Minibinder mutations against a Bacteroidales DUF3791 domain-containing protein

A lone tryptophan, in a helix near the N-terminus, was the most distinctive residue of the site on this target, a DUF3791 domain-containing protein from Bacteroidales. All structures and binding outcomes here were computed rather than measured.

Target sequence: MIDVLVWNKYTRIVMQLAERLNISPERALNLFYNSKVYSFLLNKEYPLITMSDDYITDEIMLELQRKQE

Starting binder, 93 residues: SKEELKEIFEELKEILEKASKEAKDSKELEKAVEKIFSKLYSVIKKISEEFAEALKKGFSELKEEAKDDKKLLEKIFLAAFLTFRREVLKDLQ

Co-folded model of the target and the binder:
């Protein structure tokens, strides 16, 4: 089920990832949806959606950095 | 039908990308995108009223975030389109 607030928030996060990584929105979308952070966004017991876009984007960036190490 | 919807998404994605390259300014881009999203709305409405209403509301809100910047609008519309496609196809699983 699609929630407008959720869809718009995911769109903004994908945009932030594309900007920060200097990549296409399509590549950023794949990074977002394959991230563990995305799996936490699905968990209603932990409402990550209430965190800022910057916070969520930062968590994804940290996840990507750890995978490089 | 899930396969037919995927083909429609791909056709509309190509039209969106072409409109982004050909539009001179943000006004031209918005007009082209409104046509694309109206077509998507009519297709999605046949499948789910709930998804169609989400598309209409979300598109309206995202458009306001980047009113005067064509390059930002290009990115927002593509990201919104791709994100919507992913969410719809996930729920039709």
């Amino acid at each position: 089920m699609i929630d407008v607030l959720v869809w718009n928030k995911y769109t903004r996060i994908v945009m932030q990832l594309a900007e920060r990584l200097n990549i296409s929105p399509e590549r950023a979308l794949n990074l977002f949806y394959n991230s563990k952070v995305y799996s936490f966004l699905l968990n209603k017991e932990y409402p990550l959606i209430t965190m800022s876009d910057d916070y969520i984007t930062d968590e994804i960036m940290l996840e990507l950095q750890r995978k490089q190490e | 039908s899930k396969e037919e919807l995927k083909e429609i998404f791909e056709e509309l994605k190509e039209i969106l990308e072409k409109a982004s390259k050909e539009a001179k300014d943000s006004k031209e881009l918005e007009k082209a995108v409104e046509k694309i999203f109206s077509k998507l709305y009519s297709v999605i409405k046949k499948i789910s009223e709930e998804f169609a209403e989400a598309l209409k509301k979300g598109f309206s809100e995202l458009k306001e975030e980047a009113k005067d910047d064509k390059k930002l609008l290009e990115k927002i519309f593509l990201a919104a389109f791709l994100t919507f496609r992913r969410e719809v196809l996930k729920d039709l699983q």

The binder initially met the target mainly through helices 3 and 4, with its L55, A80, T83 and F84 around that tryptophan, W7. Each round mutated the parent sequence, meaning the best design up to that point.

Round 1 changed E to R at position 61, in helix 3. The variant was predicted to bind more avidly than the parent sequence. The glutamate had hydrogen-bonded to target N8, whereas arginine only grazed V4, L5 and N8. Binder E65 lost its salt bridge to target R12, but the binder's G58 backbone gained a hydrogen bond to N8, and its T83 bonded to W7 and T11. The benefit may have come from this resettling. R61 was carried forward.

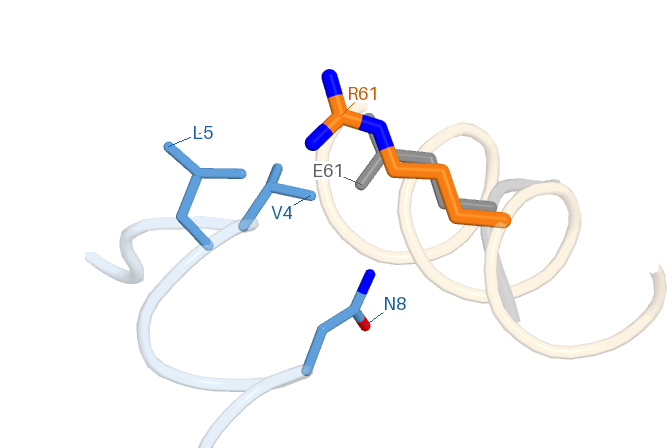
E to R at position 61 beside target V4, L5 and N8, with the old side chain gray, the new one orange and target residues blue. The close-ups each come from a single predicted structure, whose polar contacts are dashed; the description keeps to bonds found in a majority of the models.

Round 2 changed T to F at position 83 and R to F at position 86, both in helix 4. The pair was predicted to be very detrimental to binding. T83 had contacted target W7, T11 and L29, and R86 had rested against Y33. The variant could not be placed reliably on the target. The rings may have been too bulky, though neither was tested alone.

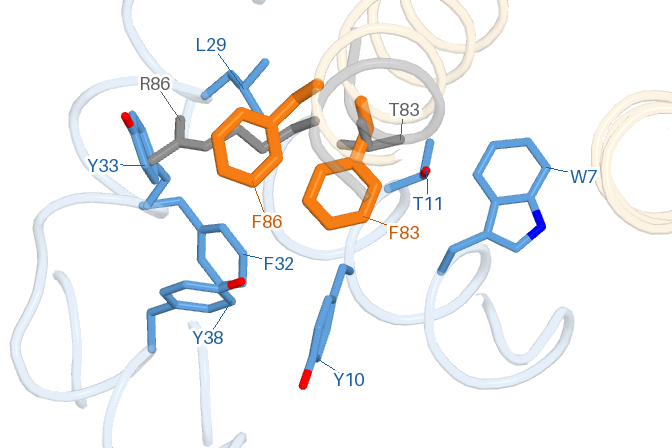
T to F at position 83 and R to F at position 86, with target W7, Y10, T11, L29, F32, Y33 and Y38.

Round 3 changed E to V at position 87, in helix 4. The binder's modelled hold loosened greatly. Glutamate had touched target I2 and Y10 and hydrogen-bonded to Y33, while valine kept only I2. It probably lacked both the reach and the polar tip that the tyrosines called for.

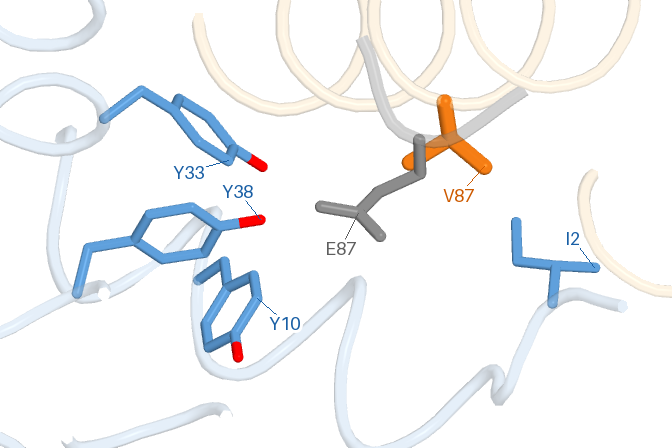
E to V at position 87, with target I2, Y10, Y33 and Y38.

Round 4 changed L to G at position 62, in helix 3. This destabilized the predicted complex. Leucine had lain against target N8 and T11, and glycine made no lasting contact. The binder's G58 bond to N8 also disappeared. Removing the side chain probably left a gap and made the helix more flexible.

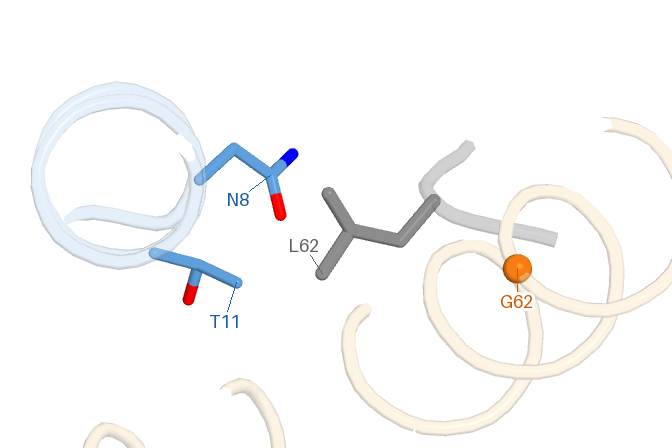
L to G at position 62, with target N8 and T11.

Round 5 changed V to R at position 88, in helix 4. The variant was expected to bind far less avidly than the parent sequence. Neither residue touched the target consistently, so the contacts did not explain the drop.

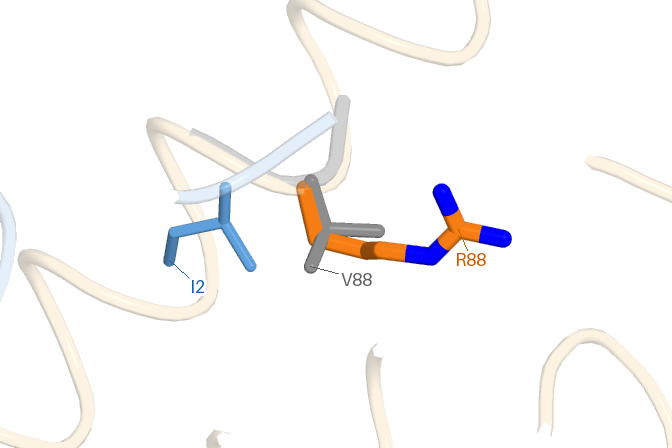
V to R at position 88, with target I2.

Round 6 changed K to E at position 90, near the end of helix 4. For predicted binding, this was neutral. Lysine's hydrogen bond to target Y38 was lost without replacement, suggesting that it contributed little. The parent sequence was retained.

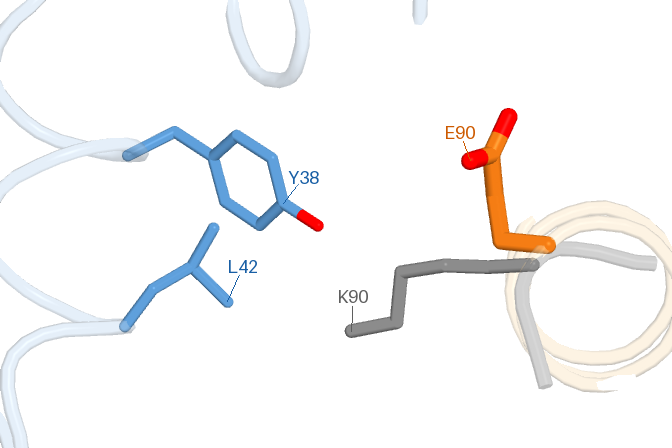
K to E at position 90, with target Y38 and L42.

Round 7 changed K to E at position 57, in helix 3. The computed hold was essentially unchanged. Both residues leaned on target V4, presumably through their hydrocarbon stems, which would make the terminal charge unimportant. K57 stayed.

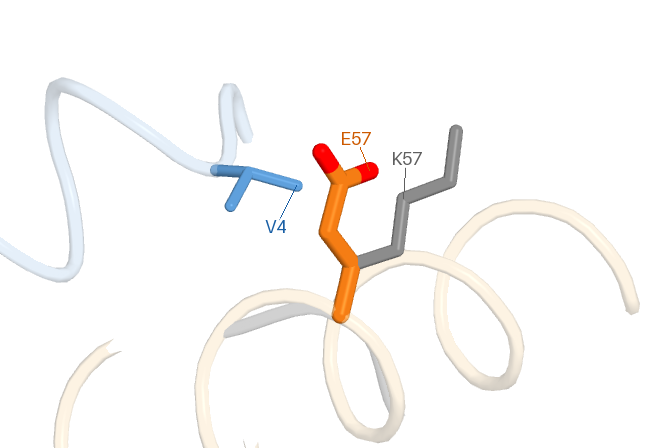
K to E at position 57, with target V4.

Round 8 changed L to Y at position 72, in helix 4. This stabilized the modelled complex. Leucine had only brushed target M15, while tyrosine settled against it. The longer aromatic side chain probably closed the gap, and such rings pair well with methionine. Y72 joined the parent sequence.

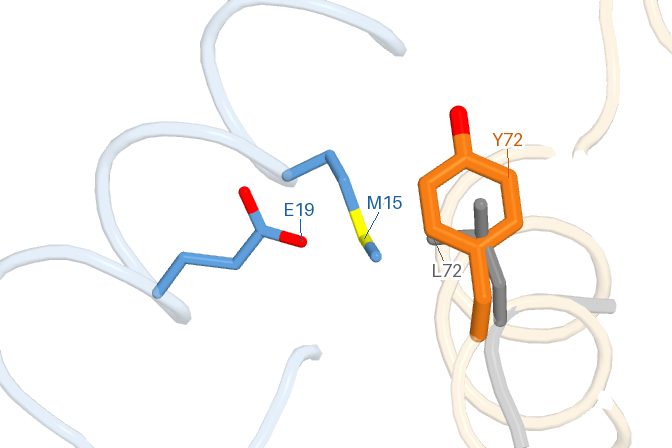
L to Y at position 72, with target M15 and E19.

Round 9 changed L to M at position 78, in helix 4. The variant was predicted to bind about as well as the parent sequence. Both nonpolar side chains covered target P25, apparently with similar effect, and L78 was kept.

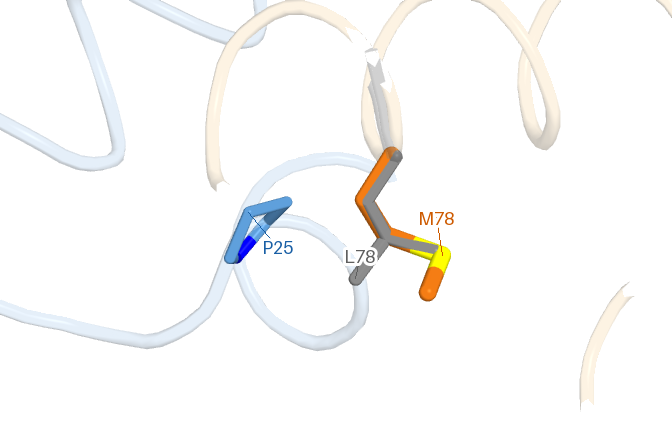
L to M at position 78, with target P25.

Round 10 changed L to E at position 62 and K to V at position 75. Together they were computed to be highly detrimental to binding. Binder L62 had contacted target N8 and T11, and K75 had spanned M15 and P25. No dependable binding arrangement emerged for the variant. A buried charge at 62 or lost reach at 75 could have been responsible.

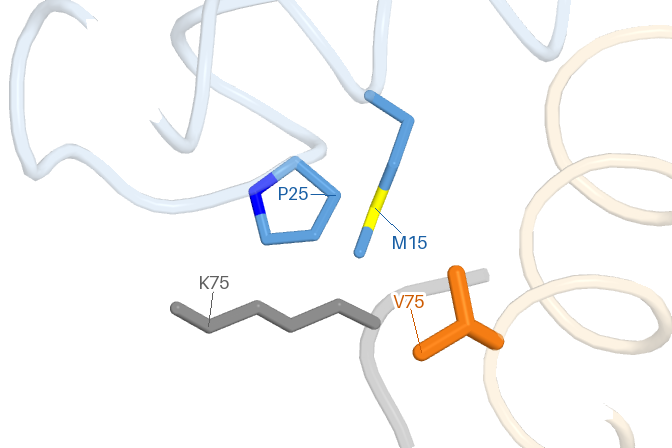
K to V at position 75, with the variant laid onto the earlier design's pose beside target M15 and P25.

Round 11 changed E to I at position 17, E to D at 50, F to D at 51 and A to G at 80. The predicted hold stayed about the same. Isoleucine removed a like charge near target E26, and D50 still touched M1. D51 gave up phenylalanine's contact with M1 but stayed against I2 and hydrogen-bonded to its backbone. G80 preserved the backbone bond to W7. Gains and losses may have cancelled, and none of these mutations was kept.

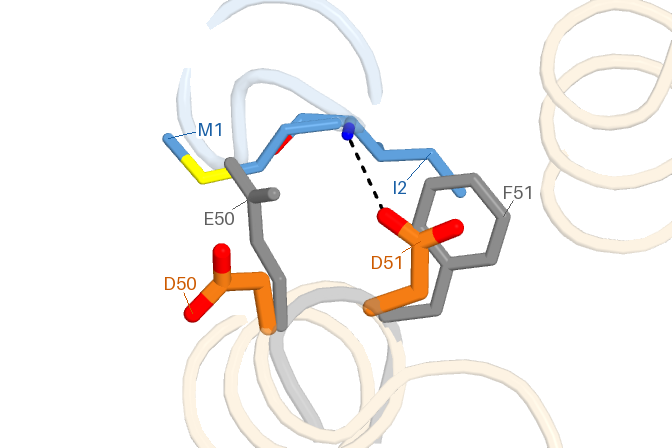
F to D at position 51 and E to D at position 50, with target M1 and I2.

Round 12 changed E to G at position 11, in helix 1, and T to V at position 83. The pair stabilized the computed complex. Binder position 11 made no lasting contact before or after. At 83, threonine's hydrogen bonds to target W7 and T11 gave way to nonpolar contact with W7, Y10, T11 and L29, while the binder's A54 backbone gained a bond to W7. Valine is threonine's size and plausibly suited this largely hydrophobic pocket, although it was not tested alone. Both mutations were carried forward.

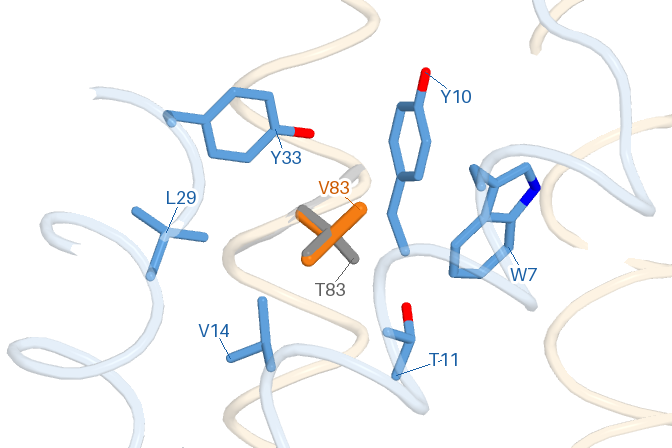
T to V at position 83, with target W7, Y10, T11, V14, L29 and Y33.

Round 13 changed I to E at position 15, I to L at 44, F to I at 51 and S to K at 60. The variant was predicted to bind more avidly than the parent sequence. Only position 51 touched the target, meeting I2 before and after. Elsewhere, binder L82 gained contact with target L29, V83 with V14, and D91 with I2. The binder may have seated more closely, but no single mutation could be credited. All four entered the parent sequence.

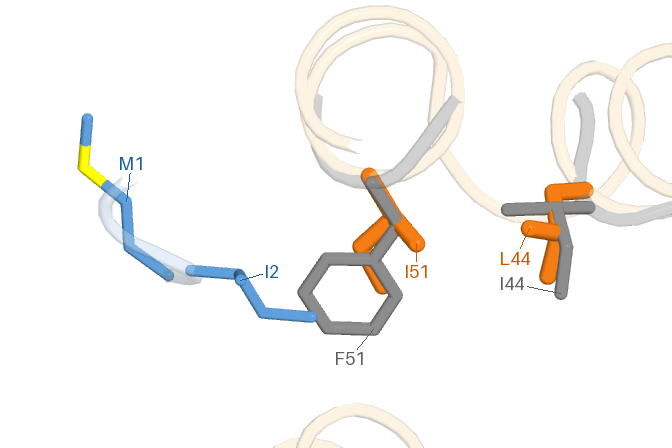
F to I at position 51 and I to L at position 44, with target M1 and I2.

Round 14 changed R to L at position 61, L to F at 62, L to E at 82 and F to L at 84. For predicted binding, the set was severely detrimental. L61 met target N8 and F62 kept leucine's partners, but E82 put a negative charge beside target E26, and L84 lost I2. The backbone bonds from binder A54 and G58 also vanished. Repulsion and a shifted helix 3 may both have contributed.

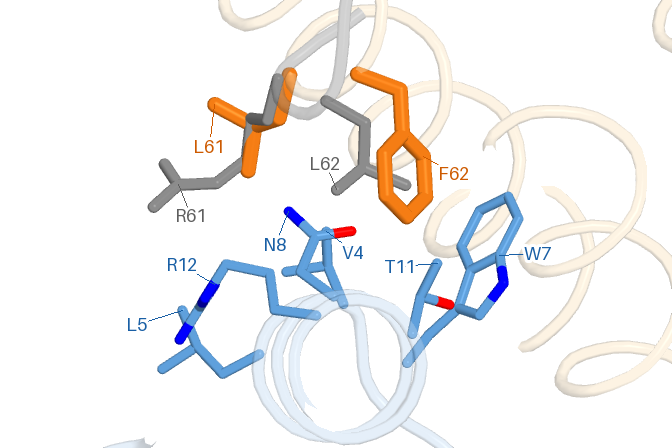
L to F at position 62 and R to L at position 61, with target V4, L5, W7, N8, T11 and R12.

Round 15 changed A to P at position 54, K to I at 57, L to M at 62 and F to M at 84. The modelled hold loosened sharply. I57 and M84 kept their predecessors' partners, but M62 lost target N8 and T11. P54 touched I2 and V4 without alanine's backbone bond to W7, and binder G58 lost its bond to N8. Proline may have distorted helix 3, though its effect was not isolated.

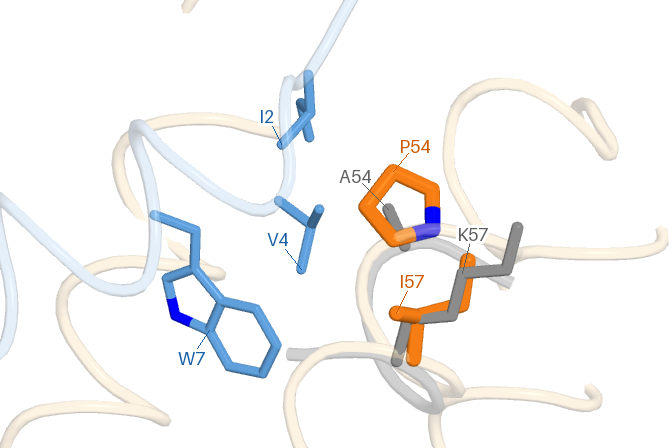
A to P at position 54 and K to I at position 57, with target I2, V4 and W7.

Round 16 changed K to R at position 57, F to Y at 84, R to K at 86 and E to K at 87. These destabilized the predicted complex. R57 added a hydrogen bond to the backbone of target I2, Y84 traded I2 contact for a bond to N8, and K86 stayed against Y33. K87 lay against W7 and Y10 but lost the bond to Y33, as valine had in round 3. The new bonds apparently did not offset the losses.

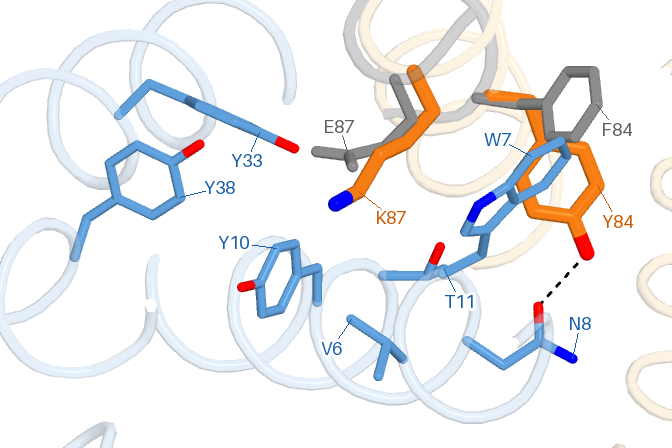
E to K at position 87 and F to Y at position 84, with target V6, W7, N8, Y10, T11, Y33 and Y38.

The best design overall came from round 13 and carried G11, E15, L44, I51, K60, R61, Y72 and V83. It was predicted to bind far better than the starting binder, with a confidently modelled interface.

Final sequence: SKEELKEIFEGLKEELEKASKEAKDSKELEKAVEKIFSKLYSVLKKISEEIAEALKKGFKRLKEEAKDDKKYLEKIFLAAFLVFRREVLKDLQ

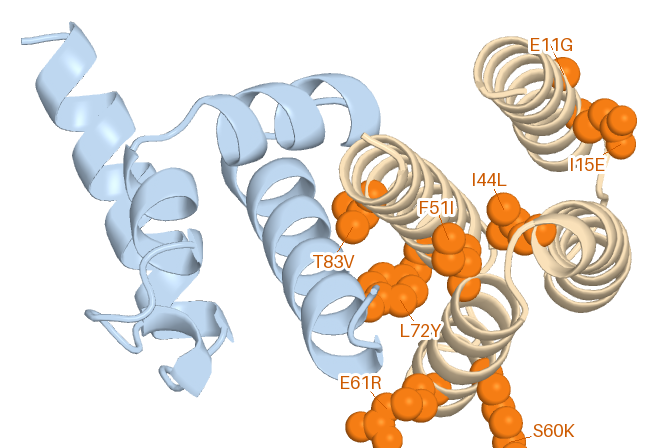
The final complex, with the target pale blue, the binder pale orange and side chains that differ from the start as orange spheres.

Overall, the predictions favored nonpolar cover around target W7 from binder L62, A80, V83 and F84, with a compact side chain at 83, alongside backbone hydrogen bonds from A54 to W7 and G58 to N8. They also favored tyrosine at 72 against target M15, glutamate at 87 bonded to Y33, and arginine over glutamate at 61. The charges at binder positions 57 and 90 mattered little, and 78 accepted leucine or methionine. The models argued against glycine at 62, valine at 87 and arginine at 88. Less certainly, because these came in combinations, they disfavored phenylalanines at 83 and 86, proline at 54, and glutamate at 62 or at 82 beside target E26.